Mutating a minibinder against the ribonuclease P protein

The target is the ribonuclease P protein component from Clostridium beijerinckii.

Target sequence: MIYRLKKNFEFTIVYKRGKSFANELLVMYILKNRRNKDRDFLAYSKVGISVSKKVGNSVVRSRCKRLITESFRLNYNYIVKGYDFVFIARNPLQSKSYFEVERAMRSLIKKAGLYNNEEITNTPN

Starting binder sequence: MTKEELKELALGTFIEVMIYDKYTNDQVKEDAEKTAPELDEMTKDEIKNTIEYFKEILVEAIAAQAAEEAAQ

All the structures and outcomes described here are computed predictions, not experimental measurements.

The first step is E52R, in the binder's third helix, where the glutamate only grazes the target's R35. The mutation is predicted to reduce affinity, so the starting design remains the running best. The variant has no reliable modelled pose, which leaves its contacts unknown. A likely cause is charge, since a negative side chain near a target arginine has become a positive one.

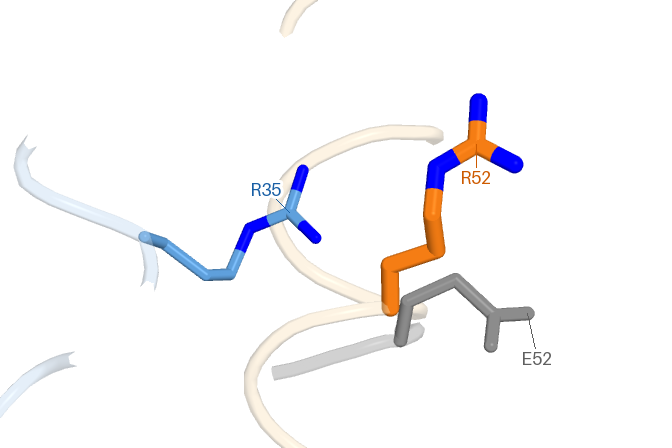
E52R beside the target's R35, with the old side chain in gray, the new one in orange and the target's residues in blue. Throughout, dashed lines are the polar contacts of just the one model drawn; a bond that most other predictions lack is treated as absent in the text.

Next comes M42D, in the loop between the binder's second and third helices. The methionine rests against the target's K7 and F9. In the prediction, M42D appears highly detrimental to binding, and it is dropped. No dependable complex emerges. Aspartate might seem a good partner for a lysine, but it is short and costly to take out of water, and it probably cannot replace methionine's greasy contact with an aromatic ring.

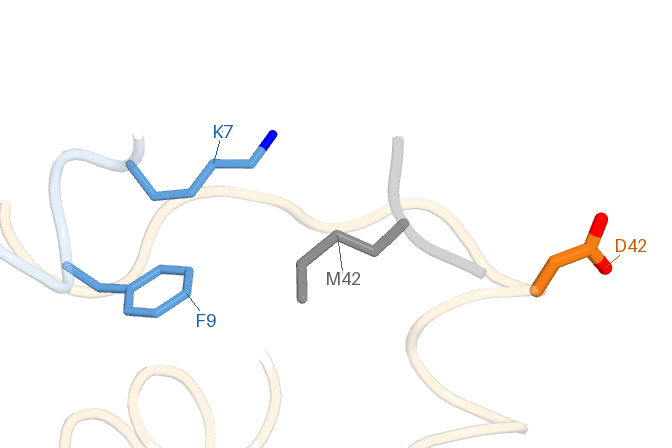
M42D laid onto the earlier design's pose, with the target's K7 and F9.

F14I changes a phenylalanine in the binder's first helix that lies against the target's I13. Compared with the running best, this binder shows a loss of predicted affinity and is set aside. Its placement on the target is uncertain. Isoleucine is still hydrophobic, so the loss suggests that the reach or flat shape of the ring matters too.

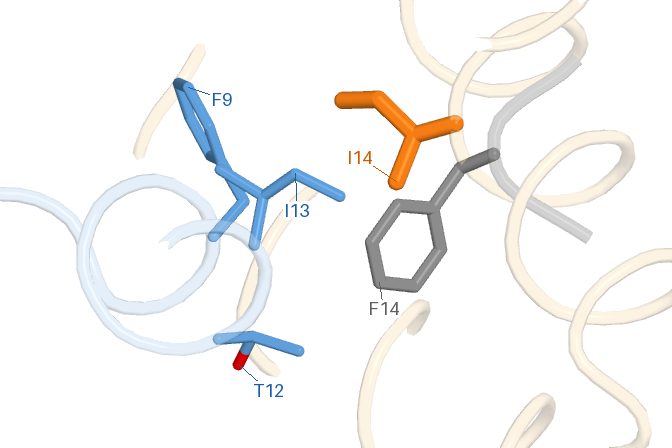
F14I with the target's F9, T12 and I13.

Further along the same helix, D21R replaces an aspartate that leans on the target's R17 and forms a salt bridge with it. The computed verdict is affinity-reducing, and the aspartate stays. There is no trustworthy pose to inspect, but the mutation presumably turns an attraction between opposite charges into a repulsion between arginines.

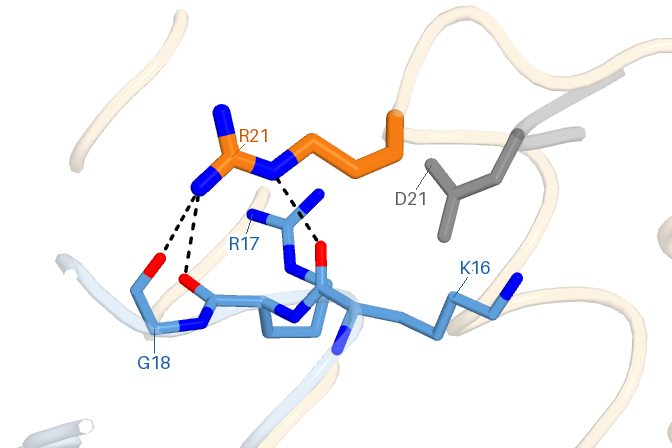
D21R with the target's K16, R17 and G18.

E56D shortens an acidic side chain in the binder's third helix by one carbon. The glutamate lies along the target's R35 and pairs with its charge. The mutation appears beneficial to predicted binding, and this design becomes the running best. The new D56 forms salt bridges with the target's R34 as well as R35, while the binder's N49 gives up its hydrogen bond to that same R35. The shorter side chain seems to hold its charge where the neighboring arginines can share it.

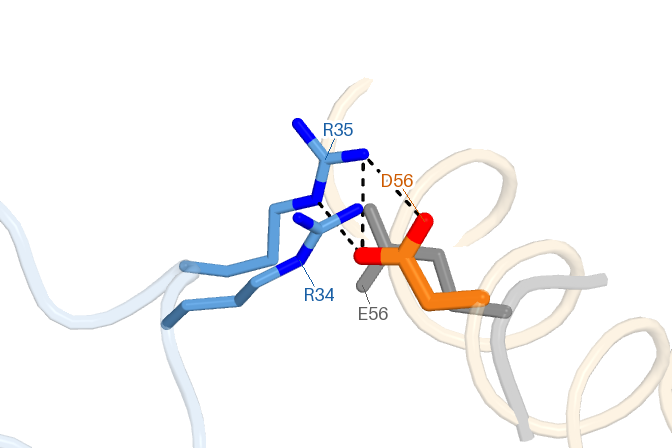
E56D with the target's R34 and R35.

The next step combines F14V and E38I. The binder's F14 contacts the target's I13, while E38, in the binder's second helix, nestles against the target's K7, N8 and F9 and hydrogen bonds to the backbone of N8 and F9. Against the running best, the pair shows a large loss of predicted affinity and is discarded. The variant cannot be placed with confidence. Valine has less reach than phenylalanine, and an isoleucine side chain cannot make hydrogen bonds, so either mutation or both could be responsible.

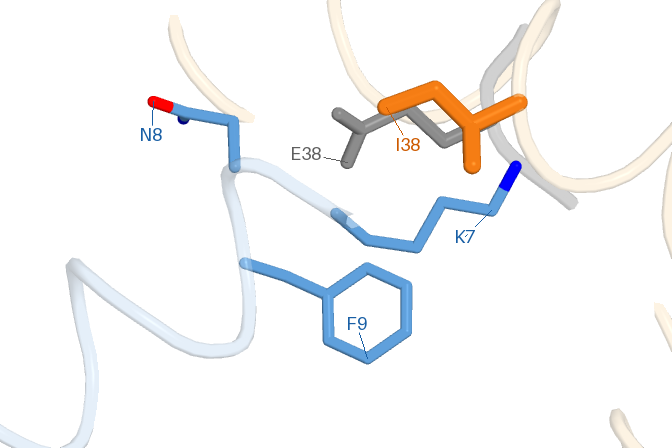
E38I laid onto the earlier design's pose, with the target's K7, N8 and F9.

F14N puts a small polar amide in place of the binder ring that meets the target's I13. It is predicted to be strongly affinity-reducing, so phenylalanine is retained. Again the bound arrangement is unclear. Together with F14I, this suggests that the position needs both size and hydrophobic character: isoleucine keeps the latter and suffers a plain loss, while asparagine keeps neither and suffers a large one.

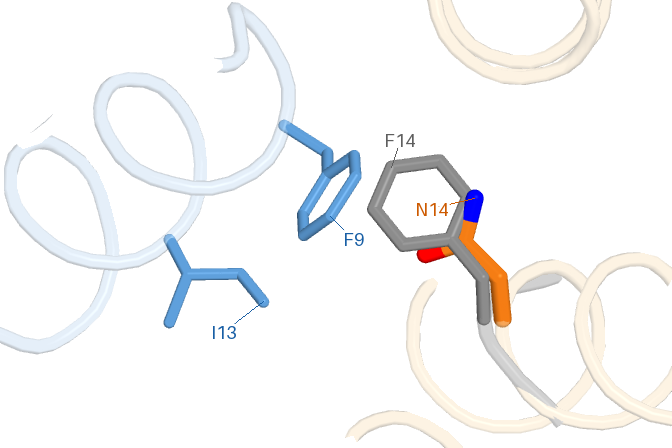
F14N laid onto the earlier design's pose, with the target's F9 and I13.

D21Q and E41W arrive together. The binder's D21 forms a salt bridge with the target's R17, and its E41, in the second helix, forms one with the target's K7. The combination appears detrimental to modelled binding and is not kept. The new Q21 still touches the target's K16 and R17, but without the charge pairing, and W41 finds no lasting contact. The binder's E52 now settles against the target's R35. Losing the salt bridges is the likely cost, though this step cannot say which matters more.

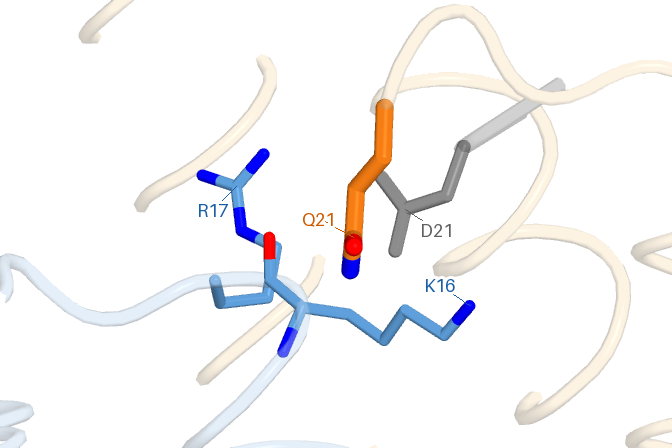
D21Q with the target's K16 and R17.

E38L and L39A change adjacent residues in the binder's second helix. The glutamate sits against the target's K7, N8 and F9 and hydrogen bonds to the backbone there, while the leucine only brushes the target's F9. Relative to the running best, predicted affinity falls steeply, and both mutations are dropped. No convincing pose is found. Both variants that put a hydrocarbon at position 38 fare badly, which hints that its hydrogen bonds matter, but each carries another mutation that may share the blame.

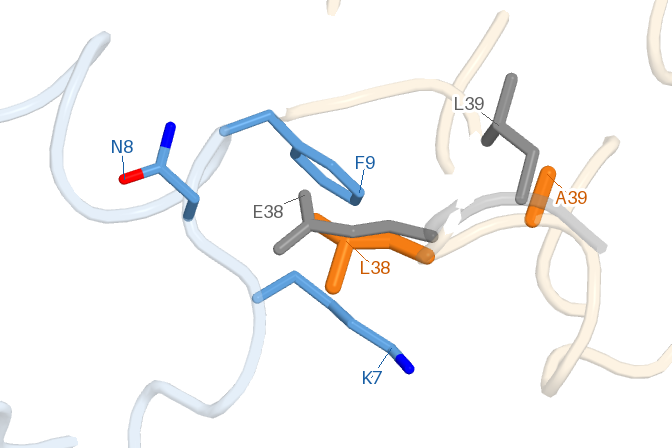
E38L and L39A laid onto the earlier design's pose, with the target's K7, N8 and F9.

N49D adds a negative charge to the binder's third helix, at an asparagine that has had no stable target contact since E56D. The prediction is affinity-neutral, and the running best is unchanged. The aspartate makes only glancing contact with the target's R35, probably too little for the opposite charges to pay off.

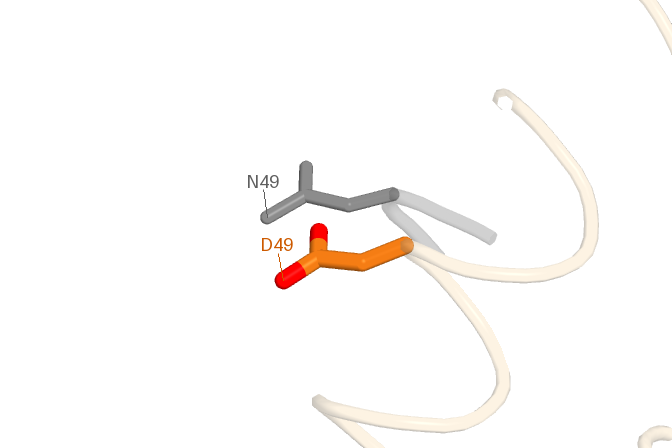
N49D, with no target residue close enough to be drawn.

Q27V and E60L replace polar side chains with hydrophobic ones. The binder's Q27, in the second helix, has no consistent contact with the target, and its E60, in the third, just reaches the target's R17. The pair appears very detrimental to predicted binding and is left behind. With no reliable pose and such sparse original contacts, the size of the loss is unexplained. Removing an acid near an arginine may contribute, as may valine's poor fit in helices.

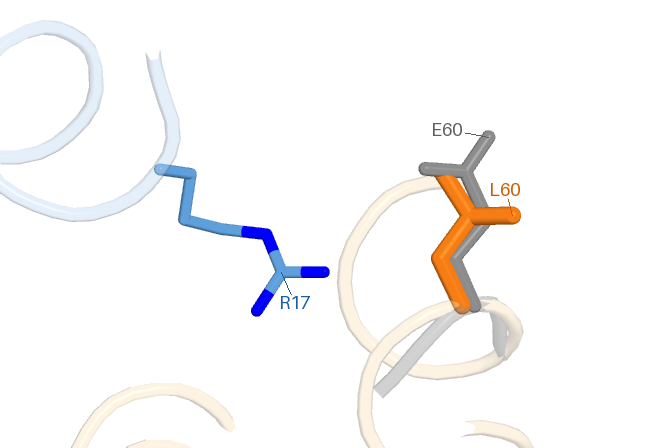
E60L laid onto the earlier design's pose, with the target's R17.

I57L moves the branch point of a side chain in the binder's third helix, where isoleucine presses against the target's I13 and R17. Compared with the running best, this binder shows a large gain in predicted affinity and takes its place. Leucine keeps those contacts, and its backbone now hydrogen bonds to the target's R17. The binder's E60 gains a salt bridge with the same arginine, although its E38 stops packing against the target's F9. Leucine favors helices and is less bulky near the backbone, which may let this stretch fit more closely around the arginine.

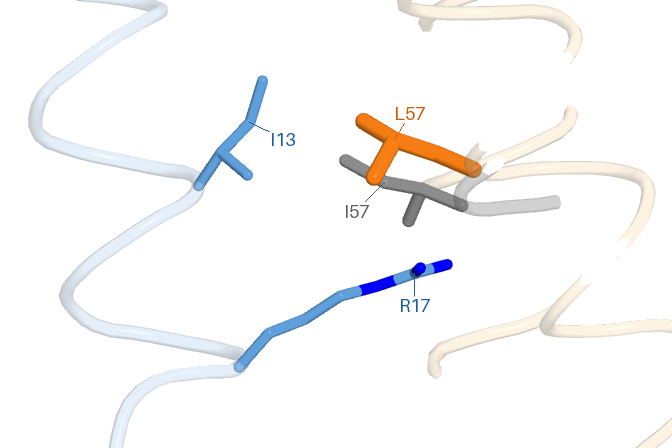
I57L with the target's I13 and R17.

One turn back along that helix, Y53R replaces a tyrosine that lies across the target's I13, N33 and R35. The computed effect is strongly affinity-reducing, and the tyrosine stays. The arginine still meets the target's N33 and R35 and adds a hydrogen bond to the backbone of its K32, and the binder's E38 regains its packing on the target's F9. However, position 53 no longer touches the target's I13. That lost hydrophobic contact, along with a positive charge beside a target arginine, probably outweighs the new bond.

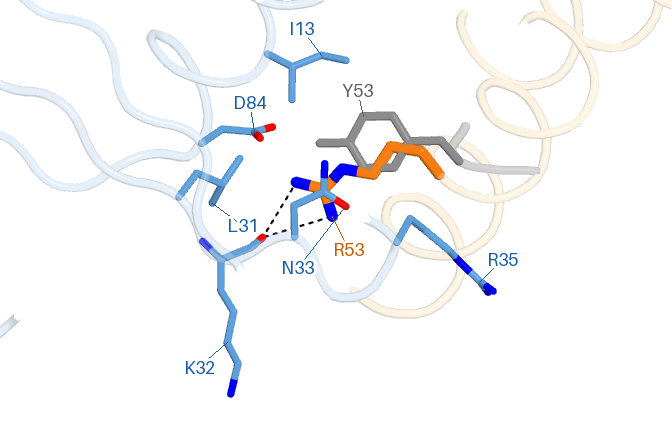
Y53R with the target's I13, L31, K32, N33, R35 and D84.

K34T alters a lysine in the binder's second helix that skims the target's N8. It appears inconsequential for predicted binding and is not carried forward. Threonine does sit more firmly against that asparagine, but the added contact seems to be worth little.

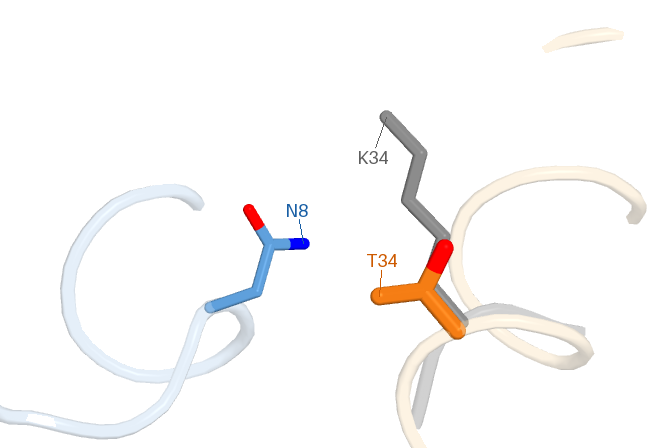
K34T with the target's N8.

V28I and D31I both put isoleucine into the binder's second helix. The valine has no persistent target contact, and the aspartate lightly touches the target's N8 and T12. This binder shows a gain in predicted affinity over the running best, and both mutations are kept. The new I31 packs against the target's T12, which the binder's Y23 ceases to do, while I28 still has no regular partner on the target. Isoleucine may suit threonine's methyl group better than aspartate does, but position 28 could also help within the binder, and neither mutation is tested alone.

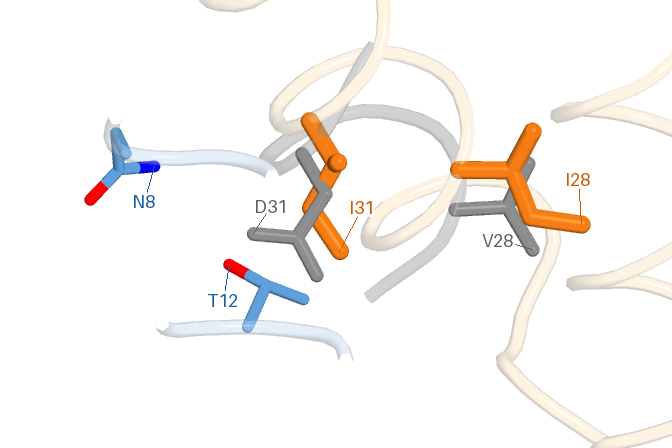
D31I and V28I with the target's N8 and T12.

K34H tries a histidine in place of the binder lysine that grazes the target's N8. It is predicted to be affinity-neutral, so lysine remains. Histidine makes no sustained target contact, and the similar results for lysine, threonine and histidine suggest a tolerant position. The binder's I31 also loses its packing on the target's T12 at no evident cost, a reason for caution in crediting that contact for the previous gain.

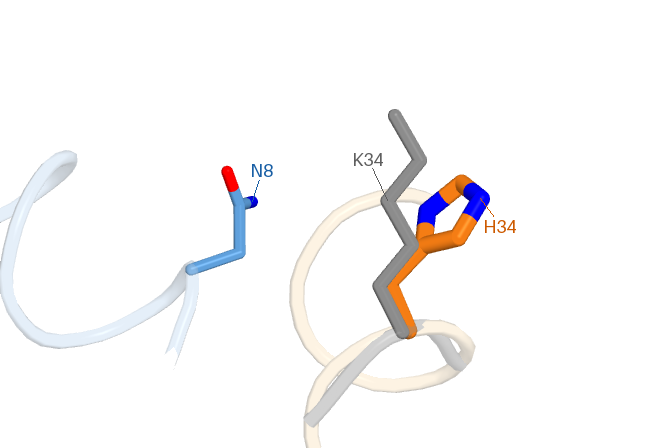
K34H with the target's N8.

F54R changes a phenylalanine in the binder's third helix that fits against the target's F9 and I13. The mutation appears severely detrimental to modelled binding and is discarded. The variant has no well-defined position on the target. Most likely, these hydrophobic partners offer arginine's charge nothing in exchange for the water it would have to shed.

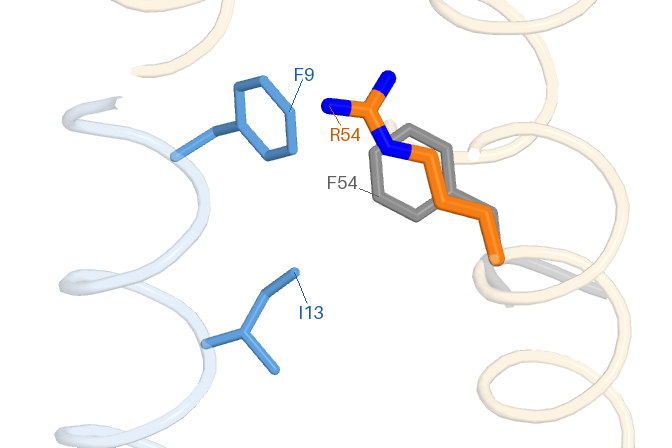
F54R laid onto the earlier design's pose, with the target's F9 and I13.

D21Y and F54Y introduce tyrosines into the binder's first and third helices. In the running best, D21 rests on the target's K16, makes a backbone hydrogen bond to it and forms a salt bridge with the target's R17, while the binder's F54 covers the target's F9 and I13. By comparison, the variant shows a large loss of predicted affinity, and neither mutation is kept. No credible pose is available. D21Y removes a paired charge and F54Y may push a hydroxyl into a hydrophobic contact, but their effects cannot be separated.

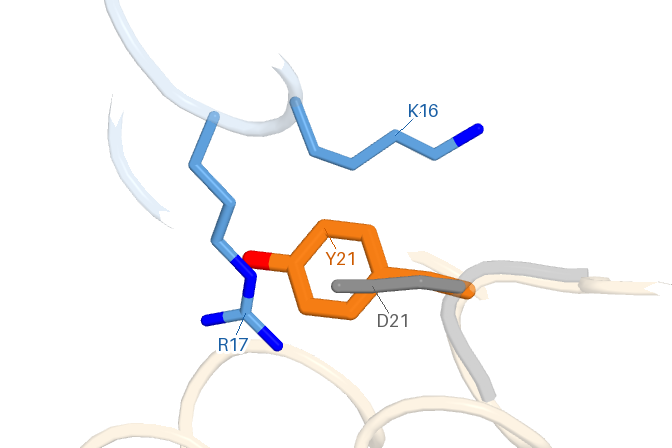
D21Y laid onto the earlier design's pose, with the target's K16 and R17.

The best design overall carries V28I, D31I, E56D and I57L. It is predicted to bind far better than the starting design, and its interface is modelled with confidence.

Final binder sequence: MTKEELKELALGTFIEVMIYDKYTNDQIKEIAEKTAPELDEMTKDEIKNTIEYFKDLLVEAIAAQAAEEAAQ

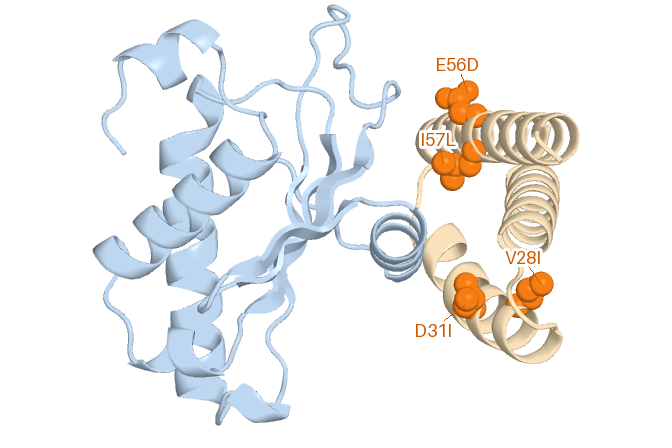
The whole final complex, with the target in pale blue, the binder in pale orange and the side chains that differ from the start as orange spheres.

The predictions favor a binder that covers the target's F9 and I13 with large, mostly nonpolar side chains. On the binder, that means phenylalanine at 14 and 54, methionine at 42 and tyrosine at 53. Every charged or small polar replacement tried at these positions brings a large predicted loss. Shape counts as well, with phenylalanine preferred to isoleucine at 14 and leucine much preferred to isoleucine at 57.

Around that patch the target is positively charged, and the predictions favor acids placed within reach of it. The binder's D21 and E60 pair with the target's R17, its E41 pairs with the target's K7, and aspartate does better than glutamate at 56, facing the target's R34 and R35. The binder's E38 adds hydrogen bonds to the backbone of the target's N8 and F9. Support for the glutamates at 38, 41 and 60, as for the isoleucines at 28 and 31, rests on combined mutations and is less certain. Binder positions 34 and 49 tolerate the mutations tried without gaining from them. What the predictions most consistently disfavor is stripping hydrophobic cover from the central patch, removing acids that pair with the target, or adding arginine to a face that meets so much positive charge.